Antibody Fv variants against protein translation factor SUI1 homolog 2

Target, SUI1 homolog 2 from rosids: MSDLEVQVPTAFDPFADANAEDSGAGTKEYVHIRVQQRNGRKSLTTVQGLKKEYSYSKILKDLKKEFCCNGTVVQDSELGQVIQLQGDQRKNVSTFLVQAGLVKKDNIKIHGF

Starting Fv: VH: QVQLQESGPGLVKPSETLSLTCTVSGFESIIVQIHWVRQAPGKGLEWLGVIRYLEQTTYNTPFTSRLTISVDTSKNQFSLKLSSVTAADTAVYYCARTEDGSIAHWGQGTLVTVSS VL: EIVLTQSPDFQSVTPKEKVTITCRASQSVKKSLHWYQQKPDQSPKLLIKHATTLNSGIPSRFSGSGSGTDFTLTINSLEAEDAATYYCQQSYEYPYTFGQGTKLEIK

The predicted pose of the binder on its target:
């Protein structure tokens, strides 16, 4: 049964890094929060992997208000919708997502540069 | 500063629908988790369900076919409806709010008696 | 679902003595375990959150310990007003569940 899931397609988790060993035998869906430096000065925070049934535009609107930052939803051909926020919002987003009941703390992976 | 108050009829006939409202004041955050908990006379606490951000709901397993938790944004009120009630549904009903899984804010509770 | 089993169900205690109540979870809830006091005809009152953190306004004679599956509520030097029913509750996963309760009475 679980052996069939070992033939994982290329879209399994294209942002997986050195911590892939934590993804064990389970088929858990993780929310990935990343920060990247872009064009020198401003960091961007990306949020990837929220459930598809959620309204990303509503969530983005609330995040922008709560964190007083700019942001957008980006459509990625492999990842689907990705929320981008101005600045390093990793802690703020992680806290918001857990408190809002959108994802369990254990299902969040926060990545550095 | 956060206050919760339940209201509704104290008596409901068997097979009918129990309907309660919870008025919440002192909102400081756009994130809302309103829980409903009941306590039958002389018994322990029983978690019924929750309504979360984006009106997402989760119900305790025994109640999934009978329970509806909702919000009326025009009245700033949360509602609980429990259909097809029996005497076993006689209890004090609480609404409660949490931001961290611990429940620091409880309403005072309202007794609902199911009787002919 | 996660079952919480409290012990004892009932305890008759003398004022100023130390009281210990336990809560055992059927699986790990890490530190997502909370303790409540309920007096007759009152709403539950949060005492301890996240296993060990004393809630604001709660007397320091109350303390909590534990992690994972085994948790303890301690009342150091019991007072008469502590006669009540005590509940543990987990928030590790839905459905939230409560222990069956522990009733404390004063001798």
């Amino acid at each position: 049964m679980s052996d069939l899931e070992v033939q994982v397609p290329t879209a399994f988790d294209p942002f997986a890094d050195a911590n892939a060993e934590d993804s064990g035998a389970g088929t858990k869906e993780y929310v990935h929060i990343r920060v990247q430096q872009r064009n020198g000065r401003k960091s961007l925070t990306t949020v990837q992997g929220l459930k598809k049934e959620y309204s990303y535009s509503k969530i983005l609107k609330d995040l922008k208000k709560e964190f007083c930052c700019n942001g957008t939803v980006v459509q990625d051909s492999e990842l689907g919708q990705v929320i981008q926020l101005q600045g390093d919002q990793r802690k703020n987003v992680s806290t918001f997502l857990v408190q809002a009941g959108l994802v369990k703390k254990d299902n969040i992976k926060i990545h550095g540069f | 500063q956060v206050q919760l108050q339940e209201s509704g009829p104290g008596l409901v006939k068997p097979s009918e629908t129990l309907s309660l409202t919870c008025t919440v004041s002192g909102f400081e955050s756009i994130i809302v988790q309103i829980h409903w908990v009941r306590q039958a006379p002389g018994k322990g606490l029983e978690w019924l369900g929750v309504i979360r951000y984006l009106e997402q709901t989760t119900y305790n397993t025994p109640f999934t076919s009978r329970l509806t938790i909702s919000v009326d944004t025009s009245k700033n009120q949360f509602s609980l409806k429990l259909s097809s009630v029996t005497a076993a549904d006689t209890a004090v009903y609480y609404c409660a709010r949490t931001e961290d899984g611990s429940i620091a804010h409880w309403g005072q509770g309202t007794l609902v008696t199911v009787s002919s | 679902e996660i079952v919480l089993t409290q012990s004892p169900d009932f305890q008759s205690v003398t004022p100023k003595e130390k009281v210990t109540i336990t809560c055992r979870a059927s699986q790990s809830v890490k530190k997502s375990l909370h303790w409540y006091q309920q007096k007759p005809d009152q709403s539950p009152k949060l005492l301890i959150k996240h296993a060990t953190t004393l809630n604001s306004g709660i007397p320091s004679r109350f303390s909590g310990s534990g992690s994972g599956t085994d948790f303890t509520l301690t009342i150091n030097s019991l007072e008469a007003e502590d006669a009540a029913t005590y509940y543990c509750q987990q928030s590790y996963e839905y459905p939230y569940t409560f222990g069956q309760g522990t009733k404390l009475e004063i001798k």

Binder residues are labelled HC (heavy chain) or LC (light chain) and numbered sequentially along each chain; residues without a chain label belong to the target. The site spanned two helical segments, one bearing K58, I59 and D62 and the other F96, V98, Q99 and A100, together with loop residues including Y54 and G101 to N107. The starting Fv engaged it mainly through CDR-H1 and CDR-H2, with an additional salt bridge from LC K30 to target D106. All structures and binding outcomes here were computed, and none was measured. Each trial modified the best design so far, the incumbent, and was compared with it.

(1) HC Y53T replaced a CDR-H2 tyrosine that hydrogen-bonded to target D62 and lay against D62, F96, A100 and L102. The predicted effect was negative, and the incumbent stood. The variant could not be placed reliably, but threonine was probably too short to cover the same surface.

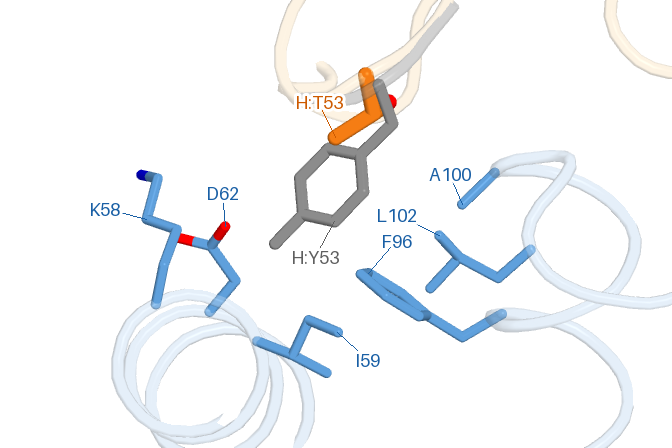
HC Y53T is overlaid on the incumbent's pose near target D62, F96, A100 and L102, with the old side chain gray, the new one orange and target residues blue. These views use one predicted model apiece and draw its polar contacts as dashes; the description keeps to bonds found in a majority of the models.

(2) HC Y53R put a long, positively charged side chain in place of the same tyrosine, beside acidic target D62. The calculation disfavored it and gave no dependable pose. Arginine could in principle pair with D62, but it may have been a poor substitute for a ring against nonpolar F96, A100 and L102.

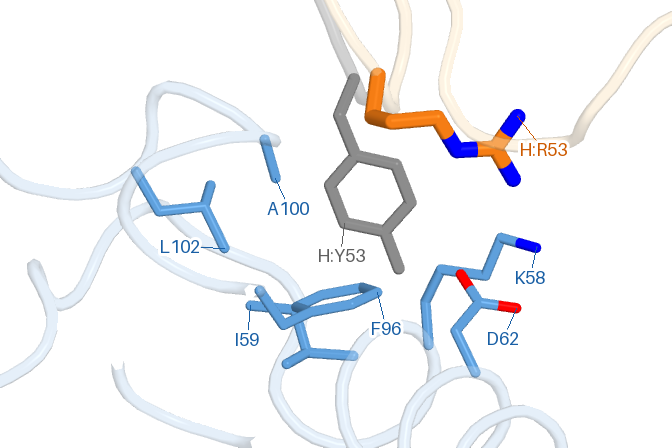
HC Y53R is overlaid on the incumbent's pose near target D62, F96 and L102.

(3) HC Q56I replaced a CDR-H2 glutamine that both touched and hydrogen-bonded to target Y54. It was predicted to be neutral and was not kept. Isoleucine retained the contact without the hydrogen bond. In a shifted pose, HC R52 met target G101 and bonded to its backbone, while the LC Y92 backbone bonded to target K104. These gains may have offset the loss.

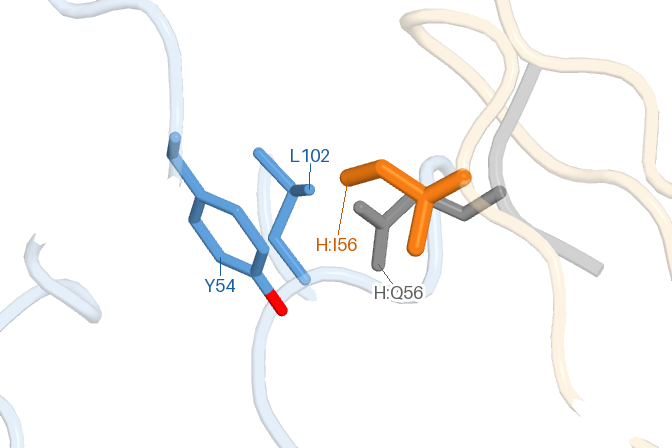
HC Q56I is shown with target Y54 and L102.

(4) HC Y53D exchanged the tyrosine spanning target D62 and the nonpolar patch for a short acid. This replacement was expected to hurt and was dropped. No reliable pose emerged; repulsion from D62 and loss of the ring's packing were both plausible causes.

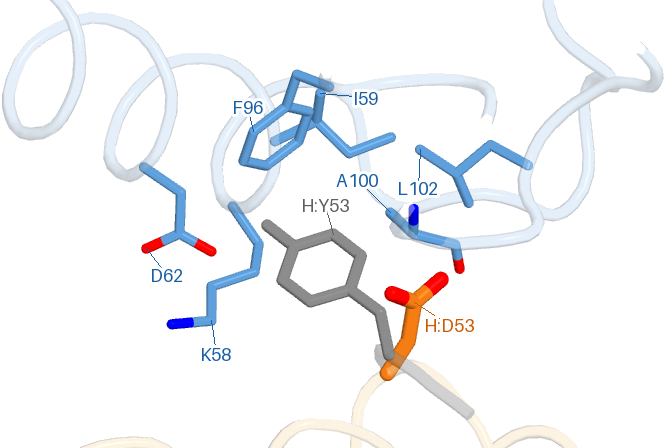
HC Y53D is overlaid on the incumbent's pose near target D62, F96 and A100.

(5) HC I30L/L54I swapped two residues for their isomers. HC I30 had contacted target D62, E66 and F96, and HC L54 had rested on target K58 and I59. The pair was predicted to be deleterious, leaving the incumbent unchanged. Its binding geometry was uncertain. Altered branching may have spoiled the fit, although this trial did not separate the two replacements.

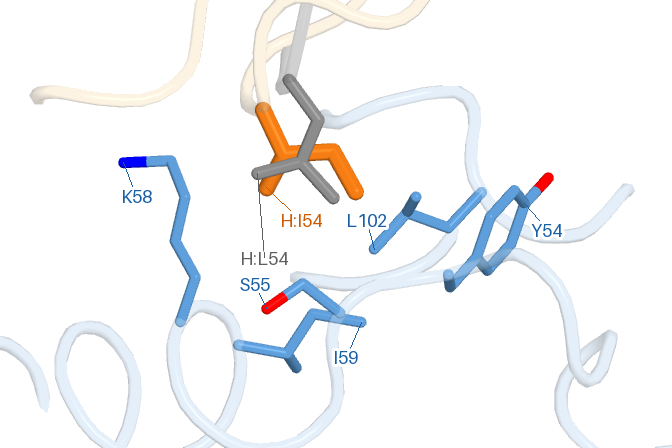
HC L54I is shown with target Y54, K58 and I59.

(6) HC I31L/L54I combined the same replacement beside target K58 and I59 with one in CDR-H1, where HC I31 lay against target F96, Q99 and A100. The predicted effect was negative, and neither was retained. Again there was no trustworthy pose. HC L54I was common to both disfavored pairs, suggesting that branching near the backbone fitted poorly there.

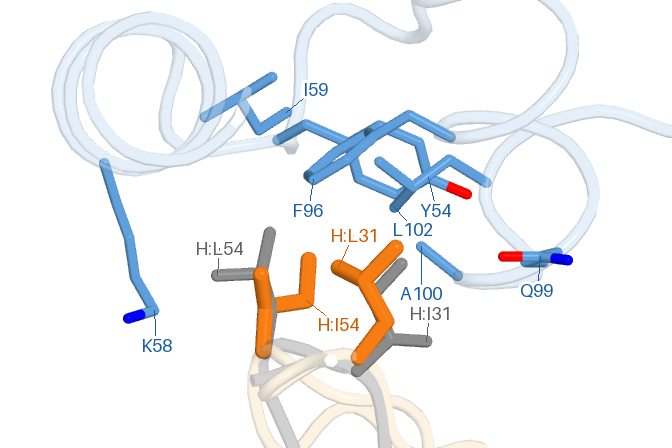
HC I31L/L54I is shown with target K58, I59, F96, Q99 and A100.

(7) HC I31L alone changed the isoleucine contacting target F96, Q99 and A100. The calculation favored it, and it became the incumbent. The pose shifted, but leucine touched the same three residues, so the contacts did not explain the gain; its shape may simply have suited the helix better. The result also pointed to HC L54I as the liability in trial 6.

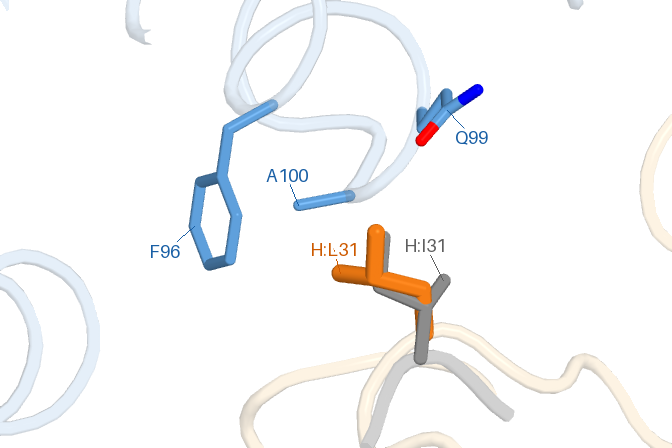
HC I31L is shown with target F96, Q99 and A100, the previous binder overlaid on the new pose.

(8) HC G101Y/LC S91L enlarged one residue in each CDR3, neither of which had made a consistent target contact. The pair was predicted to be neutral and was not carried forward. The pose moved and HC Y101 reached target V98 and Q99, while LC L91 remained unengaged. The added packing apparently brought no net advantage.

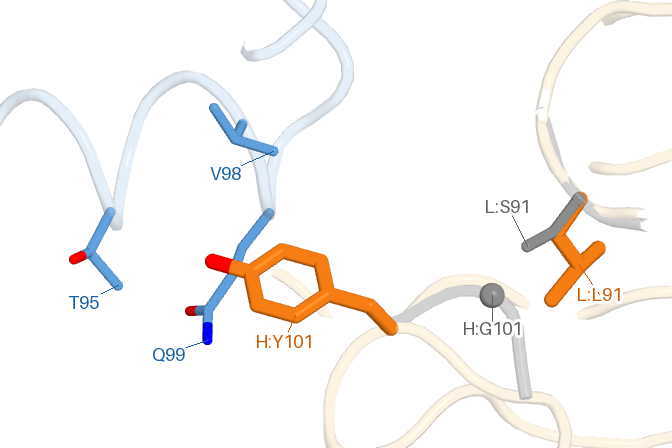
HC G101Y/LC S91L is shown with target T95, V98 and Q99, the previous binder overlaid on the new pose.

(9) LC Y94K replaced a CDR-L3 tyrosine that had no persistent contact with the target. It was expected to hurt, and the incumbent remained. The variant had no well-defined pose, and direct contacts offered no explanation. The tyrosine may have supported the neighboring binder loops.

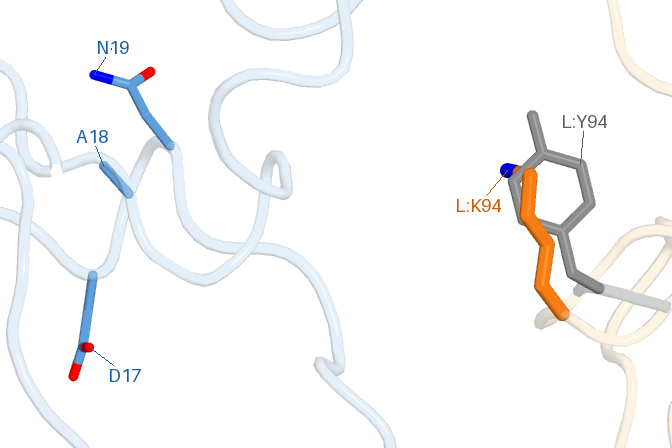
LC Y94K is shown with target D17, A18 and N19.

(10) HC G101E/LC S91N placed polar side chains at the two unengaged CDR3 positions of trial 8. The predicted effect was strongly positive, and both replacements joined HC I31L in the incumbent. In a shifted pose, HC E101 lay against target V98 and hydrogen-bonded to the K105 backbone, and the LC N91 backbone bonded to target K104. HC R52 gained contact with target G101, while HC I30 lost F96. Polar anchoring to this lysine-bearing loop probably accounted for the gain, though neither replacement could be credited alone.

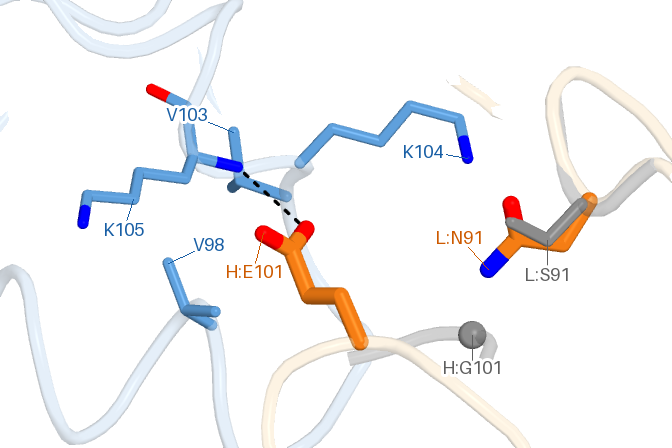
HC G101E/LC S91N is shown with target V98, K104 and K105, the previous binder overlaid on the new pose.

(11) HC Y53F removed only the hydroxyl from the tyrosine that bonded to target D62 and covered F96, A100 and L102. The calculation strongly disfavored it, and it was discarded. No reliable pose was obtained. Because the ring was preserved, the result suggested that the hydrogen bond to D62 was central to this position.

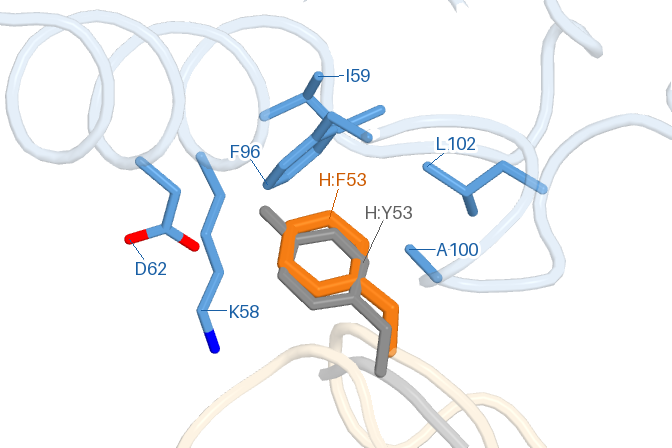
HC Y53F is shown with target D62, F96, A100 and L102.

(12) HC L31K/Y53V altered two residues that shared target F96 and A100; the leucine also touched Q99, and the tyrosine D62 and L102. The pair was predicted to be highly deleterious and was rejected. The complex could not be modelled with confidence. Lysine would bring charge to a largely nonpolar patch and valine could not bond to D62, so either or both may have been responsible.

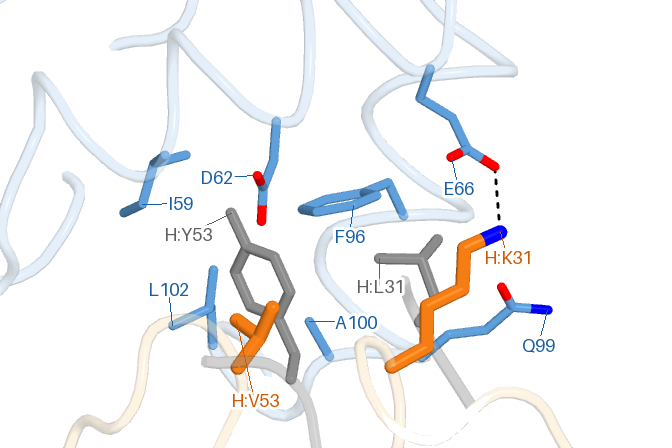
HC L31K/Y53V is shown with target D62, F96, Q99 and A100.

(13) HC I30N/Y53H replaced the isoleucine resting on target D62 and the tyrosine linking D62 to the nonpolar patch. The predicted effect was strongly negative, so the incumbent stood. HC N30 made no lasting contact. HC H53 kept the D62 hydrogen bond and the A100 contact and added a backbone-to-backbone bond with A100, but lost F96 and L102. HC Q33 gained contacts with target A100 and G101. Lost nonpolar packing, at either replaced position, probably outweighed these additions.

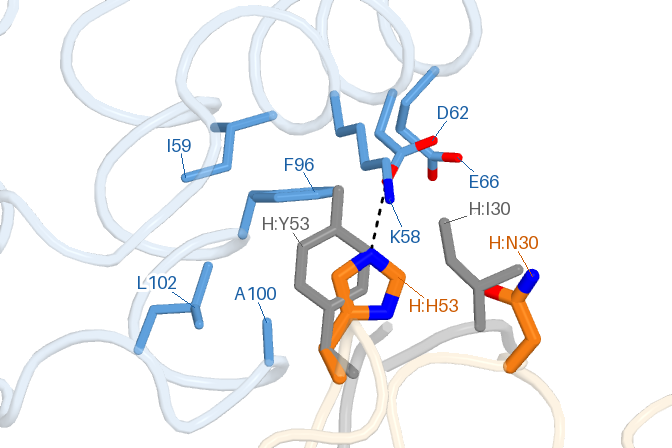
HC I30N/Y53H is shown with target D62, F96, A100 and L102.

(14) HC Q56I/LC K30R changed a glutamine that by now touched target Y54 without a hydrogen bond, and a lysine that no longer held a steady contact. The pair was predicted to be beneficial and entered the incumbent. HC I56 lay against Y54, LC R30 only grazed target D106 and N107, and HC Q33 gained contact with target A100. Isoleucine may have suited the aromatic neighbor once there was no bond to lose. However, it had been neutral alone in the earlier background of trial 3, and the credit could not be assigned.

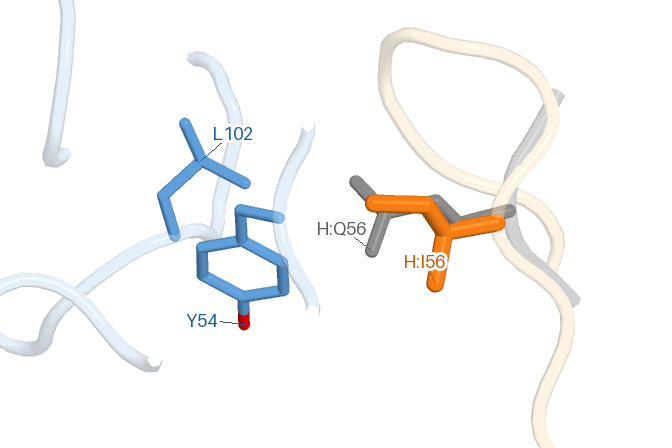
HC Q56I is shown beside target Y54 and L102.

(15) HC Y53R/L54Q replaced the tyrosine contacting target D62, F96, A100 and L102, and the adjacent leucine on K58. It was expected to hurt substantially and was not adopted. HC R53 formed a salt bridge with D62 and a backbone bond with A100 but left F96 and L102, while HC Q54 traded K58 for a bond to the target S55 backbone. HC L31 lost A100, and HC Q33 lost its bond to Q99 while gaining contact with target G101. The new polar interactions apparently did not compensate for the lost packing.

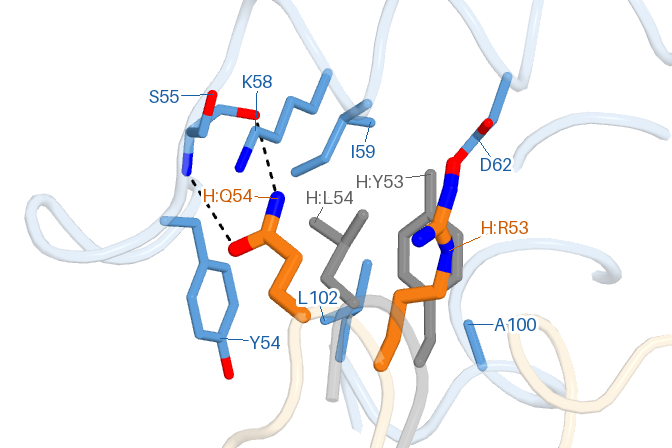
HC Y53R/L54Q is shown with target S55, K58, D62 and A100.

The best design was that of trial 14, carrying HC I31L/Q56I/G101E and LC K30R/S91N. The calculation strongly favored it over the starting Fv and modelled its interface with confidence.

Final Fv: VH: QVQLQESGPGLVKPSETLSLTCTVSGFESILVQIHWVRQAPGKGLEWLGVIRYLEITTYNTPFTSRLTISVDTSKNQFSLKLSSVTAADTAVYYCARTEDESIAHWGQGTLVTVSS VL: EIVLTQSPDFQSVTPKEKVTITCRASQSVRKSLHWYQQKPDQSPKLLIKHATTLNSGIPSRFSGSGSGTDFTLTINSLEAEDAATYYCQQNYEYPYTFGQGTKLEIK

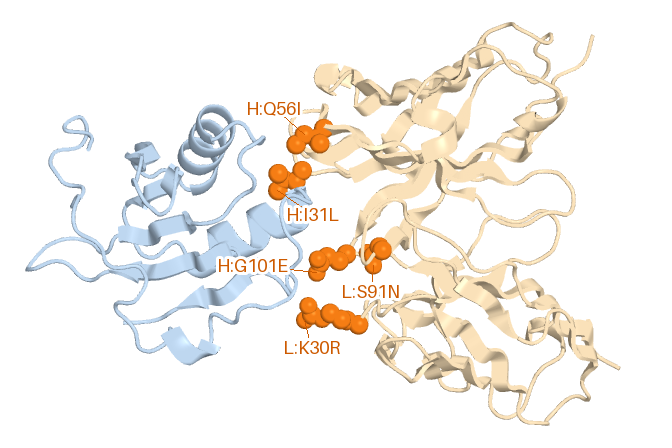
The final complex is shown with the target pale blue, the binder pale orange and side chains that differ from the start as orange spheres.

Overall, the predictions favored a binder that covered the target's nonpolar F96, A100 and L102 patch and made hydrogen bonds around it. HC 53 called for tyrosine, apparently for both its ring and its bond to target D62. Leucine was preferred to isoleucine at HC 31 and, by inference, at HC 54. The best design also had isoleucines at HC 30 and HC 56, against target D62 and Y54, while HC Q33 and HC R52 bonded to the target backbone at Q99 and G101. Near target K104 and K105, the polar pair HC E101 and LC N91 was favored, whereas a bulkier, more hydrophobic pair added nothing. The calculation argued against every tested replacement of HC Y53, against trading nonpolar packing for polar contacts at the center of the site, and against lysine at LC 94, even though the tyrosine there made no steady target contact.